Interviewer: The target is a DUF2255 family protein from a Chloroflexota bacterium: MTERFPADIQALLAQAEEIEIVTSEHDQGPRHVTIIWPVVDDQGHVLVRSVRGTRGRWFREAVANPSVAILVDGREIPATALVATDEERVAAASRGYRSKYPPGPSVDAMLRDRVLGTTLELVPR

The starting antibody Fv is: VH: QVQLQQSGPELVRPGVSVKISCKGSGHNFKNFVIHWVRQSHVKSLEWIGVILPGEDYDNYNQRFKGKATMTVDKSSSTAYLELARLTSEDSAIYYCSRRNFFRRSQDDYWGQGTTLTVSS VL: DIMLTQSPLSLPVSLGDQASISCRSSQGLLHDILINFLEWYLQKPGQSPKLLIYKNKPNTSGVPDRFSGSGSGTDFILKISRVEAEDLGVYYCFQMFDYSYTFGGGTKLEIK

Predicted structure:
């Protein structure tokens, strides 16, 4: 059982339209920074998804090396990326995207069946 | 530069196909959301569809499925709209427009429009 | 499809007047969090359309703050607090709440 981010960090992530995730293939390798969309569910889970599916470099790197970081509001927050394999967290992420972001083609692309399996939960590290 | 340059006017007979181009300038065409819209004398604005080059996503207005085909050539930063089996009801000004996929900027950019006239 | 019905079709005004343009949807357009995301476009004579209102606010720094959007559910209003000559043209509402996006029929703002 992993702890949740503190309430102020959850609020920051819930309100931020976009954040950046820092990923690498391994801890001493080059770091890559990618803009992503975070959602926070009603239980405090921080959920993210790759709109490009498994082609997304950040997703592949986060799966291969779960030691990632969140860049938000000038802060770097260490995190561990966990693949969300259960239908509940995947559905919670989809509900989060529908409610947080304006309707339109970017949200529609994020809700596609073929990218649902790229849902990750970010937890404190 | 964020200009969108569309191909010139078309005058065609019913039953043929036409391909309208929309060339963007600037960088990183993969990050854009590209809409196609038409405007006719009889109907006002009609949304035809949207294509997201970087996400391999498109969506068509159901009225235009089978009529319209959207493609993109990423190497030339050019979007295309092909219209098939044209009738006089397809006579309109066709616009492409572009927005950023990530919504940090909400600026939209529109082509100048391409007038299509379908007459016998 | 979600249909958008605009009223009035034509809105004659004097410069300096407040103006209100209505857009009514055939179905509810709210997200669960209730941020109104109906968009408004202005097409000036001889020009392409341009996004005017996003999230009930002027879209860019080039759009005056005298424009604002409001509404929820099925009823949406575009307000202009003081009409200026450059505000003349045809206003369209636009929705992307289902997969088949639609425009309203337009409202022409003109000087009486």
């Amino acid at each position: 059982m992993t702890e949740r981010f503190p309430a102020d960090i959850q609020a920051l992530l819930a309100q931020a339209e976009e954040i950046e995730i820092v990923t690498s293939e391994h801890d001493q390798g080059p770091r890559h920074v990618t803009i992503i969309w975070p959602v926070v569910d009603d239980q405090g889970h921080v959920l993210v998804r790759s709109v490009r599916g498994t082609r997304g470099r950040w997703f592949r790197e986060a799966v291969a090396n779960p030691s990632v970081a969140i860049l938000v509001d000038g802060r770097e927050i260490p995190a561990t990326a966990l693949v969300a394999t259960d239908e509940e967290r995947v559905a919670a992420a989809s509900r989060g995207y529908r409610s947080k972001y304006p309707p339109g083609p970017s949200v529609d692309a994020m809700l596609r069946d073929r990218v649902l399996g790229t849902t990750l939960e970010l937890v404190p590290r | 530069q964020v200009q969108l340059q569309q191909s010139g006017p078309e005058l065609v007979r019913p039953g043929v196909s036409v391909k309208i181009s929309c060339k963007g300038s600037g960088h990183n065409f993969k990050n854009f959301v590209i809409h196609w819209v038409r405007q006719s004398h009889v109907k006002s604005l009609e949304w035809i569809g949207v294509i997201l080059p970087g996400e391999d996503y498109d969506n068509y207005n159901q009225r235009f499925k089978g009529k319209a085909t959207m493609t993109v050539d990423k190497s030339s930063s050019t979007a295309y709209l092909e219209l098939a089996r044209l009738t006089s009801e397809d006579s309109a000004i066709y616009y492409c427009s572009r927005r950023n996929f990530f919504r940090r900027s909400q600026d939209d950019y529109w082509g100048q429009g391409t007038t299509l006239t379908v007459s016998s | 499809d979600i249909m958008l019905t605009q009223s009035p079709l034509s809105l004659p005004v004097s410069l300096g007047d407040q103006a209100s343009i209505s857009c009514r949807s055939s179905q509810g357009l709210l997200h669960d969090i209730l941020i109104n995301f109906l968009e408004w476009y202005l097409q000036k004579p001889g020009q392409s359309p341009k996004l005017l209102i996003y999230k009930n606010k002027p879209n860019t720094s080039g759009v005056p703050d005298r424009f604002s959007g409001s509404g929820s559910g099925t009823d949406f209003i575009l307000k202009i607090s003081r009409v200026e000559a450059e505000d003349l043209g045809v206003y369209y509402c636009f929705q992307m709440f289902d997969y088949s996006y639609t425009f309203g029929g337009g409202t022409k703002l003109e000087i009486k």

Structures and binding outcomes here are predictions from modeling, not measurements.

What does HC F101T/R103N with LC F37V do, numbering sequentially along the heavy (HC) and light (LC) chains?

Designer: Predicted affinity decreases. HC Phe101 lies against target Val51 and Ser106, whereas threonine only grazes Ser106. HC Asn103 loses a backbone hydrogen bond to target Glu18, LC Val37 misses target Pro102, and the antibody shifts. No single substitution can be blamed.

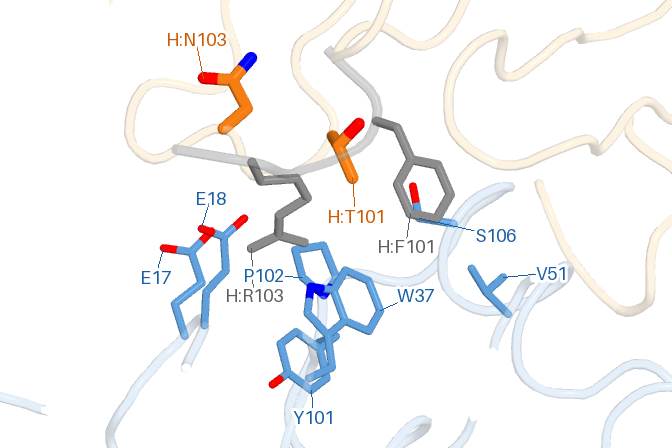
HC F101T/R103N near target Glu18, Val51 and Ser106, with old side chains gray, new ones orange and target residues blue. Here and below, any dashes link polar atoms that lie close in one sampled model; the text goes by what most predictions agree on, which may be fewer bonds.

Interviewer: What about HC Y57P?

Designer: Predicted binding is much weaker. The tyrosine rests on target Pro105, Ala109 and Arg112, while proline makes no lasting contact, probably lacking the reach.

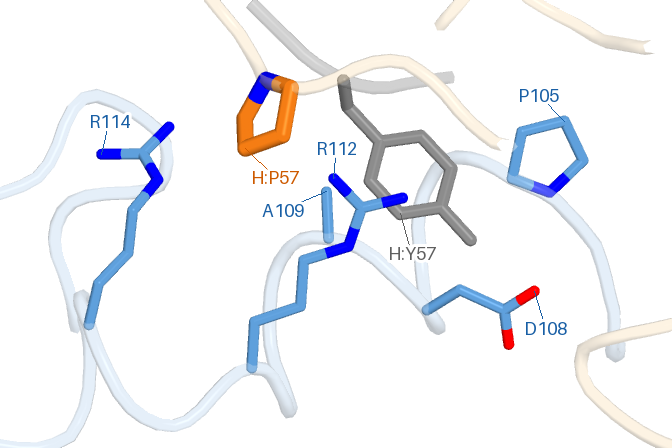
HC Y57P near target Pro105, Ala109 and Arg112.

Interviewer: And LC Y101L?

Designer: It is predicted to weaken binding greatly. Leucine still meets target Pro105 but cannot hydrogen-bond to target Asp108. The antibody shifts, suggesting that the tyrosine helps orient it.

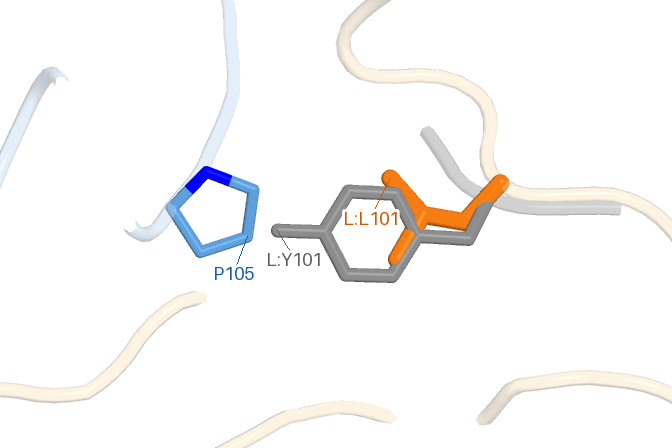
LC Y101L beside target Pro105, with the old binder overlaid on the new pose.

Interviewer: How does LC H31A/F97L fare?

Designer: Predicted affinity decreases sharply. LC Leu97 keeps the contact with target Pro103, but LC Ala31 loses histidine's packing and its hydrogen bonds to the backbone of target Arg98 and Tyr101. That seems the likelier cause, though it is not isolated.

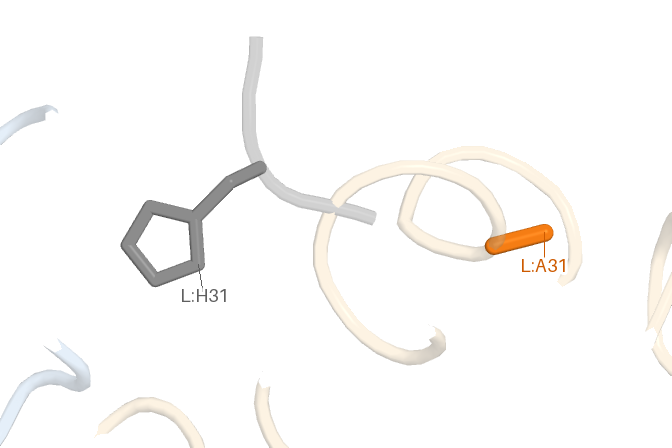
LC H31A, with the old binder overlaid on the new pose and no target residue near enough to draw.

Interviewer: What happens with HC E55W/Y57P plus LC Y101L?

Designer: Predicted binding is far weaker. This mutant cannot be placed reliably on the target, so contacts offer no explanation, although two of its substitutions are already unfavorable alone.

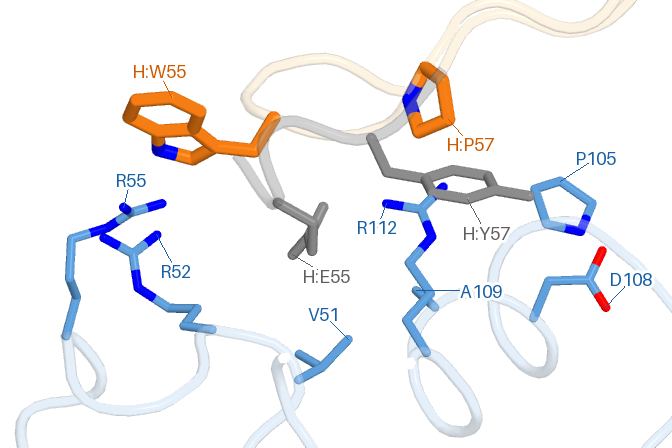
HC E55W/Y57P with target Arg52, Pro105 and Arg112.

Interviewer: And HC N31Y with LC M96L?

Designer: The pair is predicted to weaken binding substantially. HC Tyr31 loses asparagine's hydrogen bond to target Arg52, and LC Leu96 only brushes target Gly104, where methionine sits closely. HC Glu55 also loses its salt bridge to that arginine.

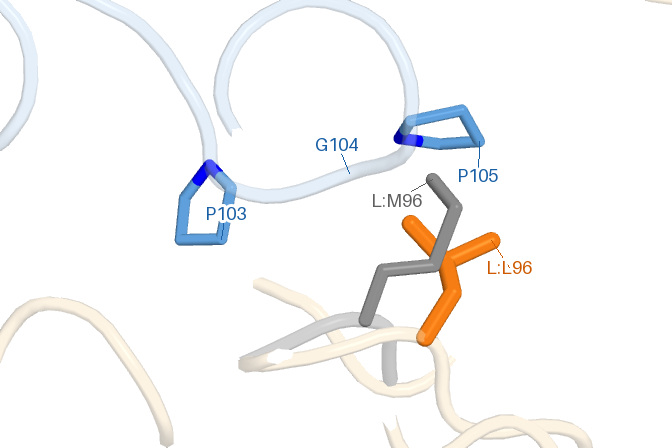
LC M96L near target Pro103, Gly104 and Pro105.

Interviewer: What does HC F102M do?

Designer: Predicted affinity decreases. Phenylalanine contacts target Glu18 and Ile35, while methionine lies along target Ile35, Ile36 and Trp37. That exchange hardly explains the decline, but backbone hydrogen bonds lost at HC Gly54 and Asp56 may contribute.

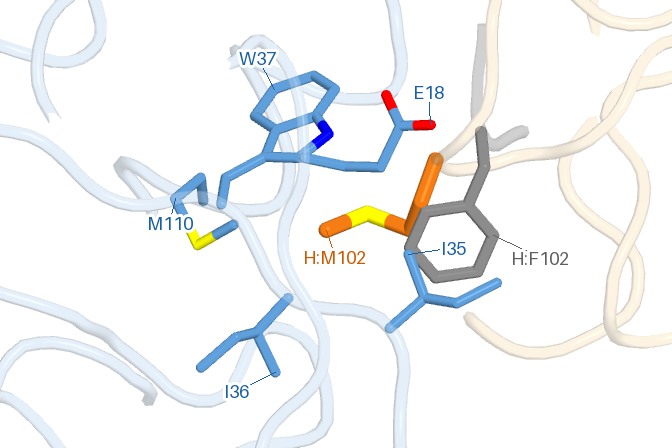
HC F102M near target Glu18, Ile35, Ile36 and Trp37.

Interviewer: How about HC R103K with LC M96F/Y101M?

Designer: Predicted binding is much weaker. HC Lys103 trades a backbone hydrogen bond for packing against target Glu18 and Ile35. LC Phe96 leaves target Gly104, and LC Met101 loses the bond to target Asp108. The antibody shifts, as with LC Y101L.

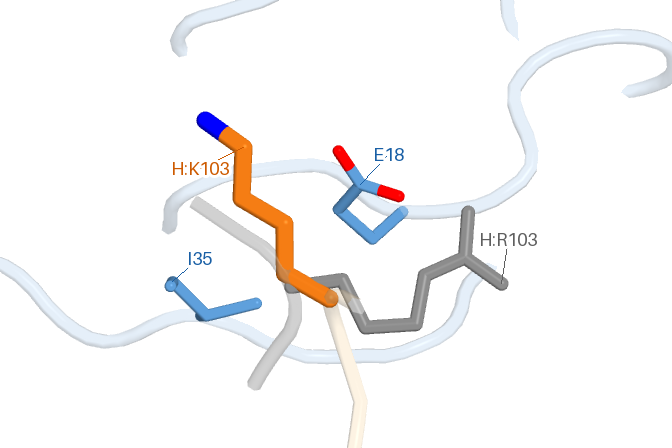
HC R103K near target Glu18 and Ile35, with the old binder overlaid on the new pose.

Interviewer: And HC E55V/N100H with LC D32S?

Designer: Predicted affinity increases, and this mutant replaces the starting design as the current lead. HC Val55 gives up a salt bridge to target Arg52 but packs against it and neighboring Val51. LC Ser32 hydrogen-bonds to the backbone of target Ser99, which aspartate only skims. HC position 100 has no stable contact either way. The new packing or bond could explain the gain.

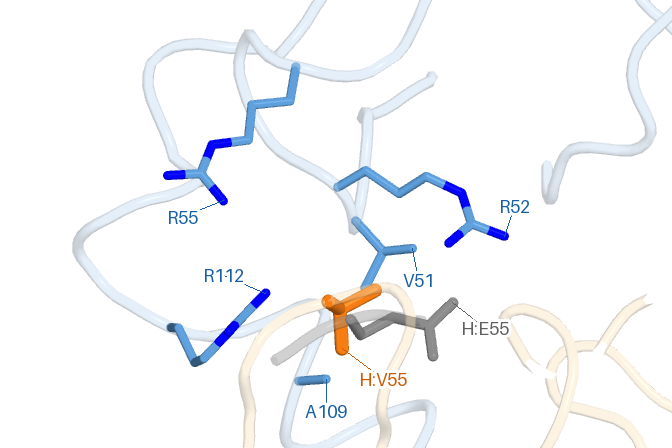
HC E55V near target Val51, Arg52 and Arg112.

Interviewer: What does HC V33W/Y57M do to the current lead?

Designer: It is predicted to weaken binding greatly. HC Trp33 stays on target Pro105, but HC Val50 loses its contact there, perhaps through crowding. HC Met57 touches target Asp108 and Ala109, giving up tyrosine's contact with target Arg112.

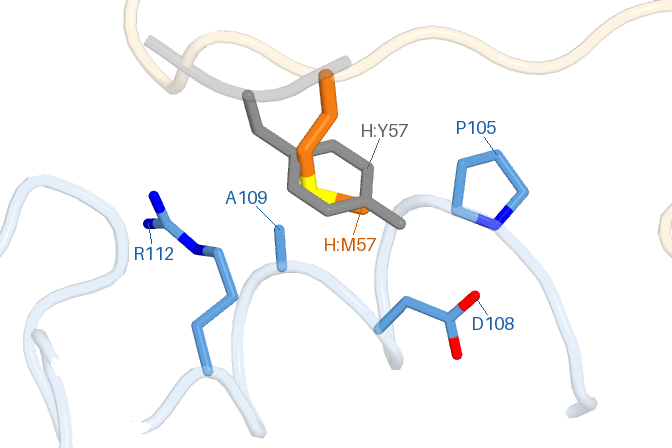
HC Y57M near target Asp108, Ala109 and Arg112.

Interviewer: And HC F101W?

Designer: Predicted binding is weaker. Tryptophan retains the contacts with target Val51 and Ser106, so the cause is unclear. Elsewhere, HC Asn31 loses its hydrogen bond to target Arg52.

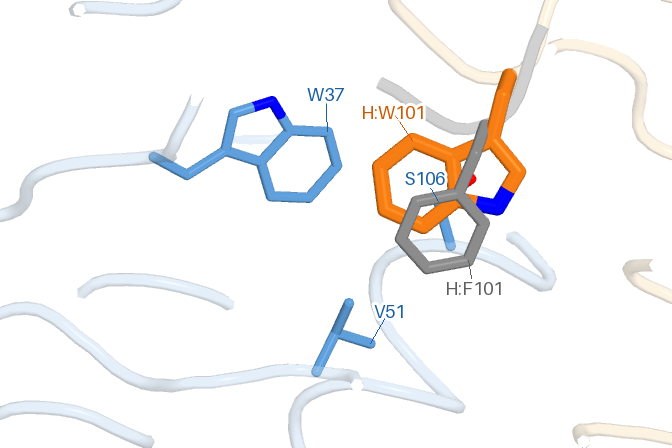
HC F101W near target Trp37, Val51 and Ser106.

Interviewer: What about HC H35R with LC I33W/Y101I?

Designer: Predicted affinity decreases. LC Trp33 gains packing against target Pro102 and Pro103, but LC Ile101 loses tyrosine's hold on target Gly104, Pro105 and Asp108. HC Arg35 makes no lasting contact, and LC His31 loses its bonds to the target backbone. These losses apparently outweigh the gain.

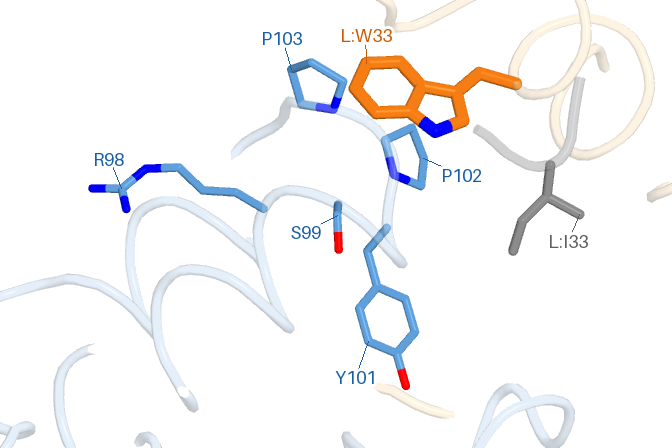
LC I33W near target Pro102 and Pro103, with the old binder overlaid on the new pose.

Interviewer: How does HC R104L fare?

Designer: It is predicted to strengthen binding and joins the current lead. By this stage the arginine only grazes target Glu17. Leucine makes a backbone hydrogen bond to that residue and settles against target Trp37 and Pro102, whose rings probably suit a nonpolar partner despite the acids nearby.

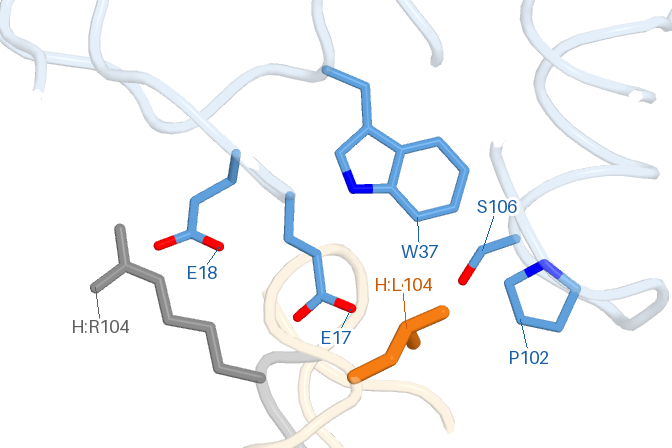
HC R104L near target Glu17, Trp37 and Pro102.

Interviewer: And HC G54M/R103K?

Designer: Predicted binding is stronger, so both carry forward. HC Met54 replaces glycine's backbone hydrogen bond to target Arg52 with packing. HC Lys103 stays against target Glu18 but loses the salt bridge and the target Ile35 contact that arginine has by now. Methionine's added surface may supply the gain, though neither substitution appears alone.

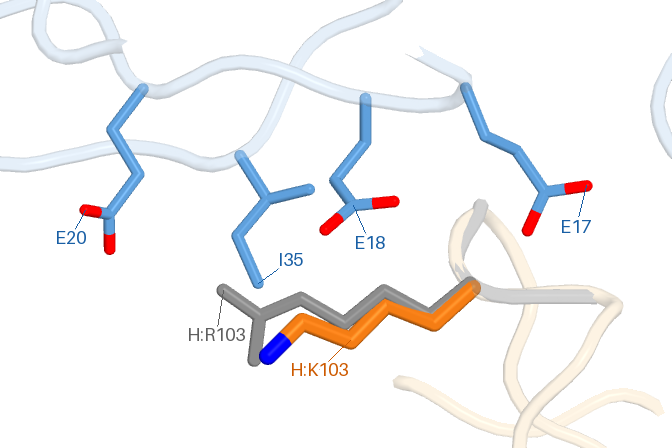
HC R103K near target Glu18 and Ile35.

Interviewer: What does LC Y54W do?

Designer: Predicted affinity is essentially unchanged, and the current lead keeps tyrosine. Either ring at this framework position covers target Pro102, and losing the hydrogen bond to target Glu17 seems to cost little overall.

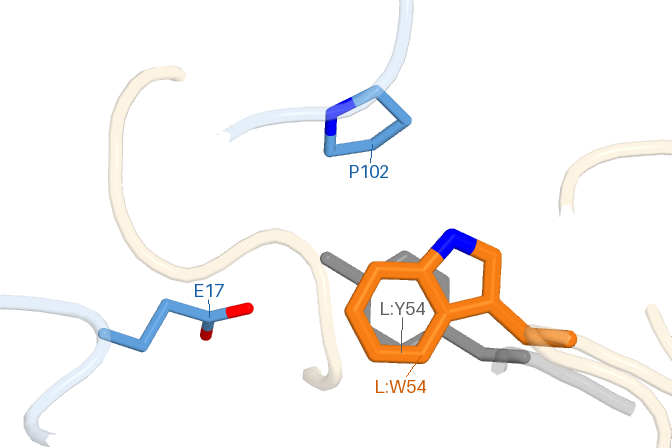
LC Y54W beside target Glu17 and Pro102.

Interviewer: How about HC L104V/S105R?

Designer: Predicted affinity decreases steeply. HC Val104 keeps target Pro102 but misses target Trp37. HC Arg105 loses serine's hydrogen bonds to target Glu17 and scarcely meets it, suggesting that fit matters more here than opposite charge.

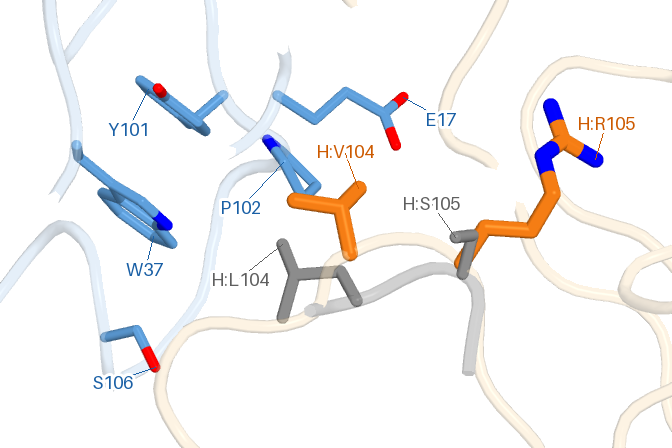
HC L104V/S105R near target Glu17, Trp37 and Pro102.

Interviewer: And HC S105K with LC M96L/F97M?

Designer: Predicted binding is weaker. The LC replacements preserve contact with target Gly104 and Pro103, but HC Lys105 keeps only the backbone bond to target Glu17. HC Tyr57 also loses its packing against target Pro105 and its bond to target Asp108, which may contribute.

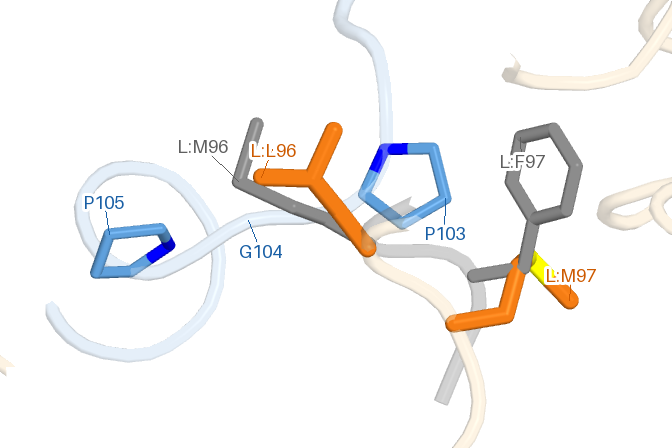
LC M96L/F97M near target Pro103, Gly104 and Pro105.

Interviewer: Which design comes out best?

Designer: The one carrying HC G54M/E55V/N100H/R103K/R104L and LC D32S. Its predicted binding is far stronger than the starting design's, and its interface is modeled with confidence: VH: QVQLQQSGPELVRPGVSVKISCKGSGHNFKNFVIHWVRQSHVKSLEWIGVILPMVDYDNYNQRFKGKATMTVDKSSSTAYLELARLTSEDSAIYYCSRRHFFKLSQDDYWGQGTTLTVSS VL: DIMLTQSPLSLPVSLGDQASISCRSSQGLLHSILINFLEWYLQKPGQSPKLLIYKNKPNTSGVPDRFSGSGSGTDFILKISRVEAEDLGVYYCFQMFDYSYTFGGGTKLEIK

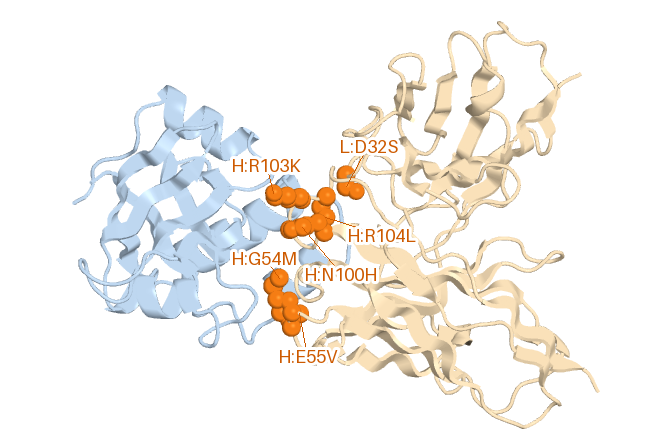
The final complex, with the target pale blue, the binder pale orange and side chains differing from the start as orange spheres.

Interviewer: What does this target want from a binder?

Designer: The predictions favor aromatic and other nonpolar side chains around target Pro102 through Pro105, supplied by LC Phe37, Met96, Phe97 and Tyr101 and HC Val33, Val50, Leu52 and Tyr57. The two tyrosines have the clearest support from single substitutions. Each can hydrogen-bond to target Asp108, with HC Tyr57 doing so in the final design.

They also favor phenylalanines at HC 101 and 102, and leucine at HC 104 against target Trp37 and Pro102. Combined substitutions suggest, less firmly, nonpolar residues at HC 54 and 55 against target Arg52, and small hydrogen-bonding serines at HC 105 and LC 32.

They argue against proline at HC 57, aliphatic replacements at LC 101 and a larger ring at HC 101. Nor do they reward choosing by charge alone: both mutants with a long basic residue at HC 105, beside target Glu17, have weaker predicted binding.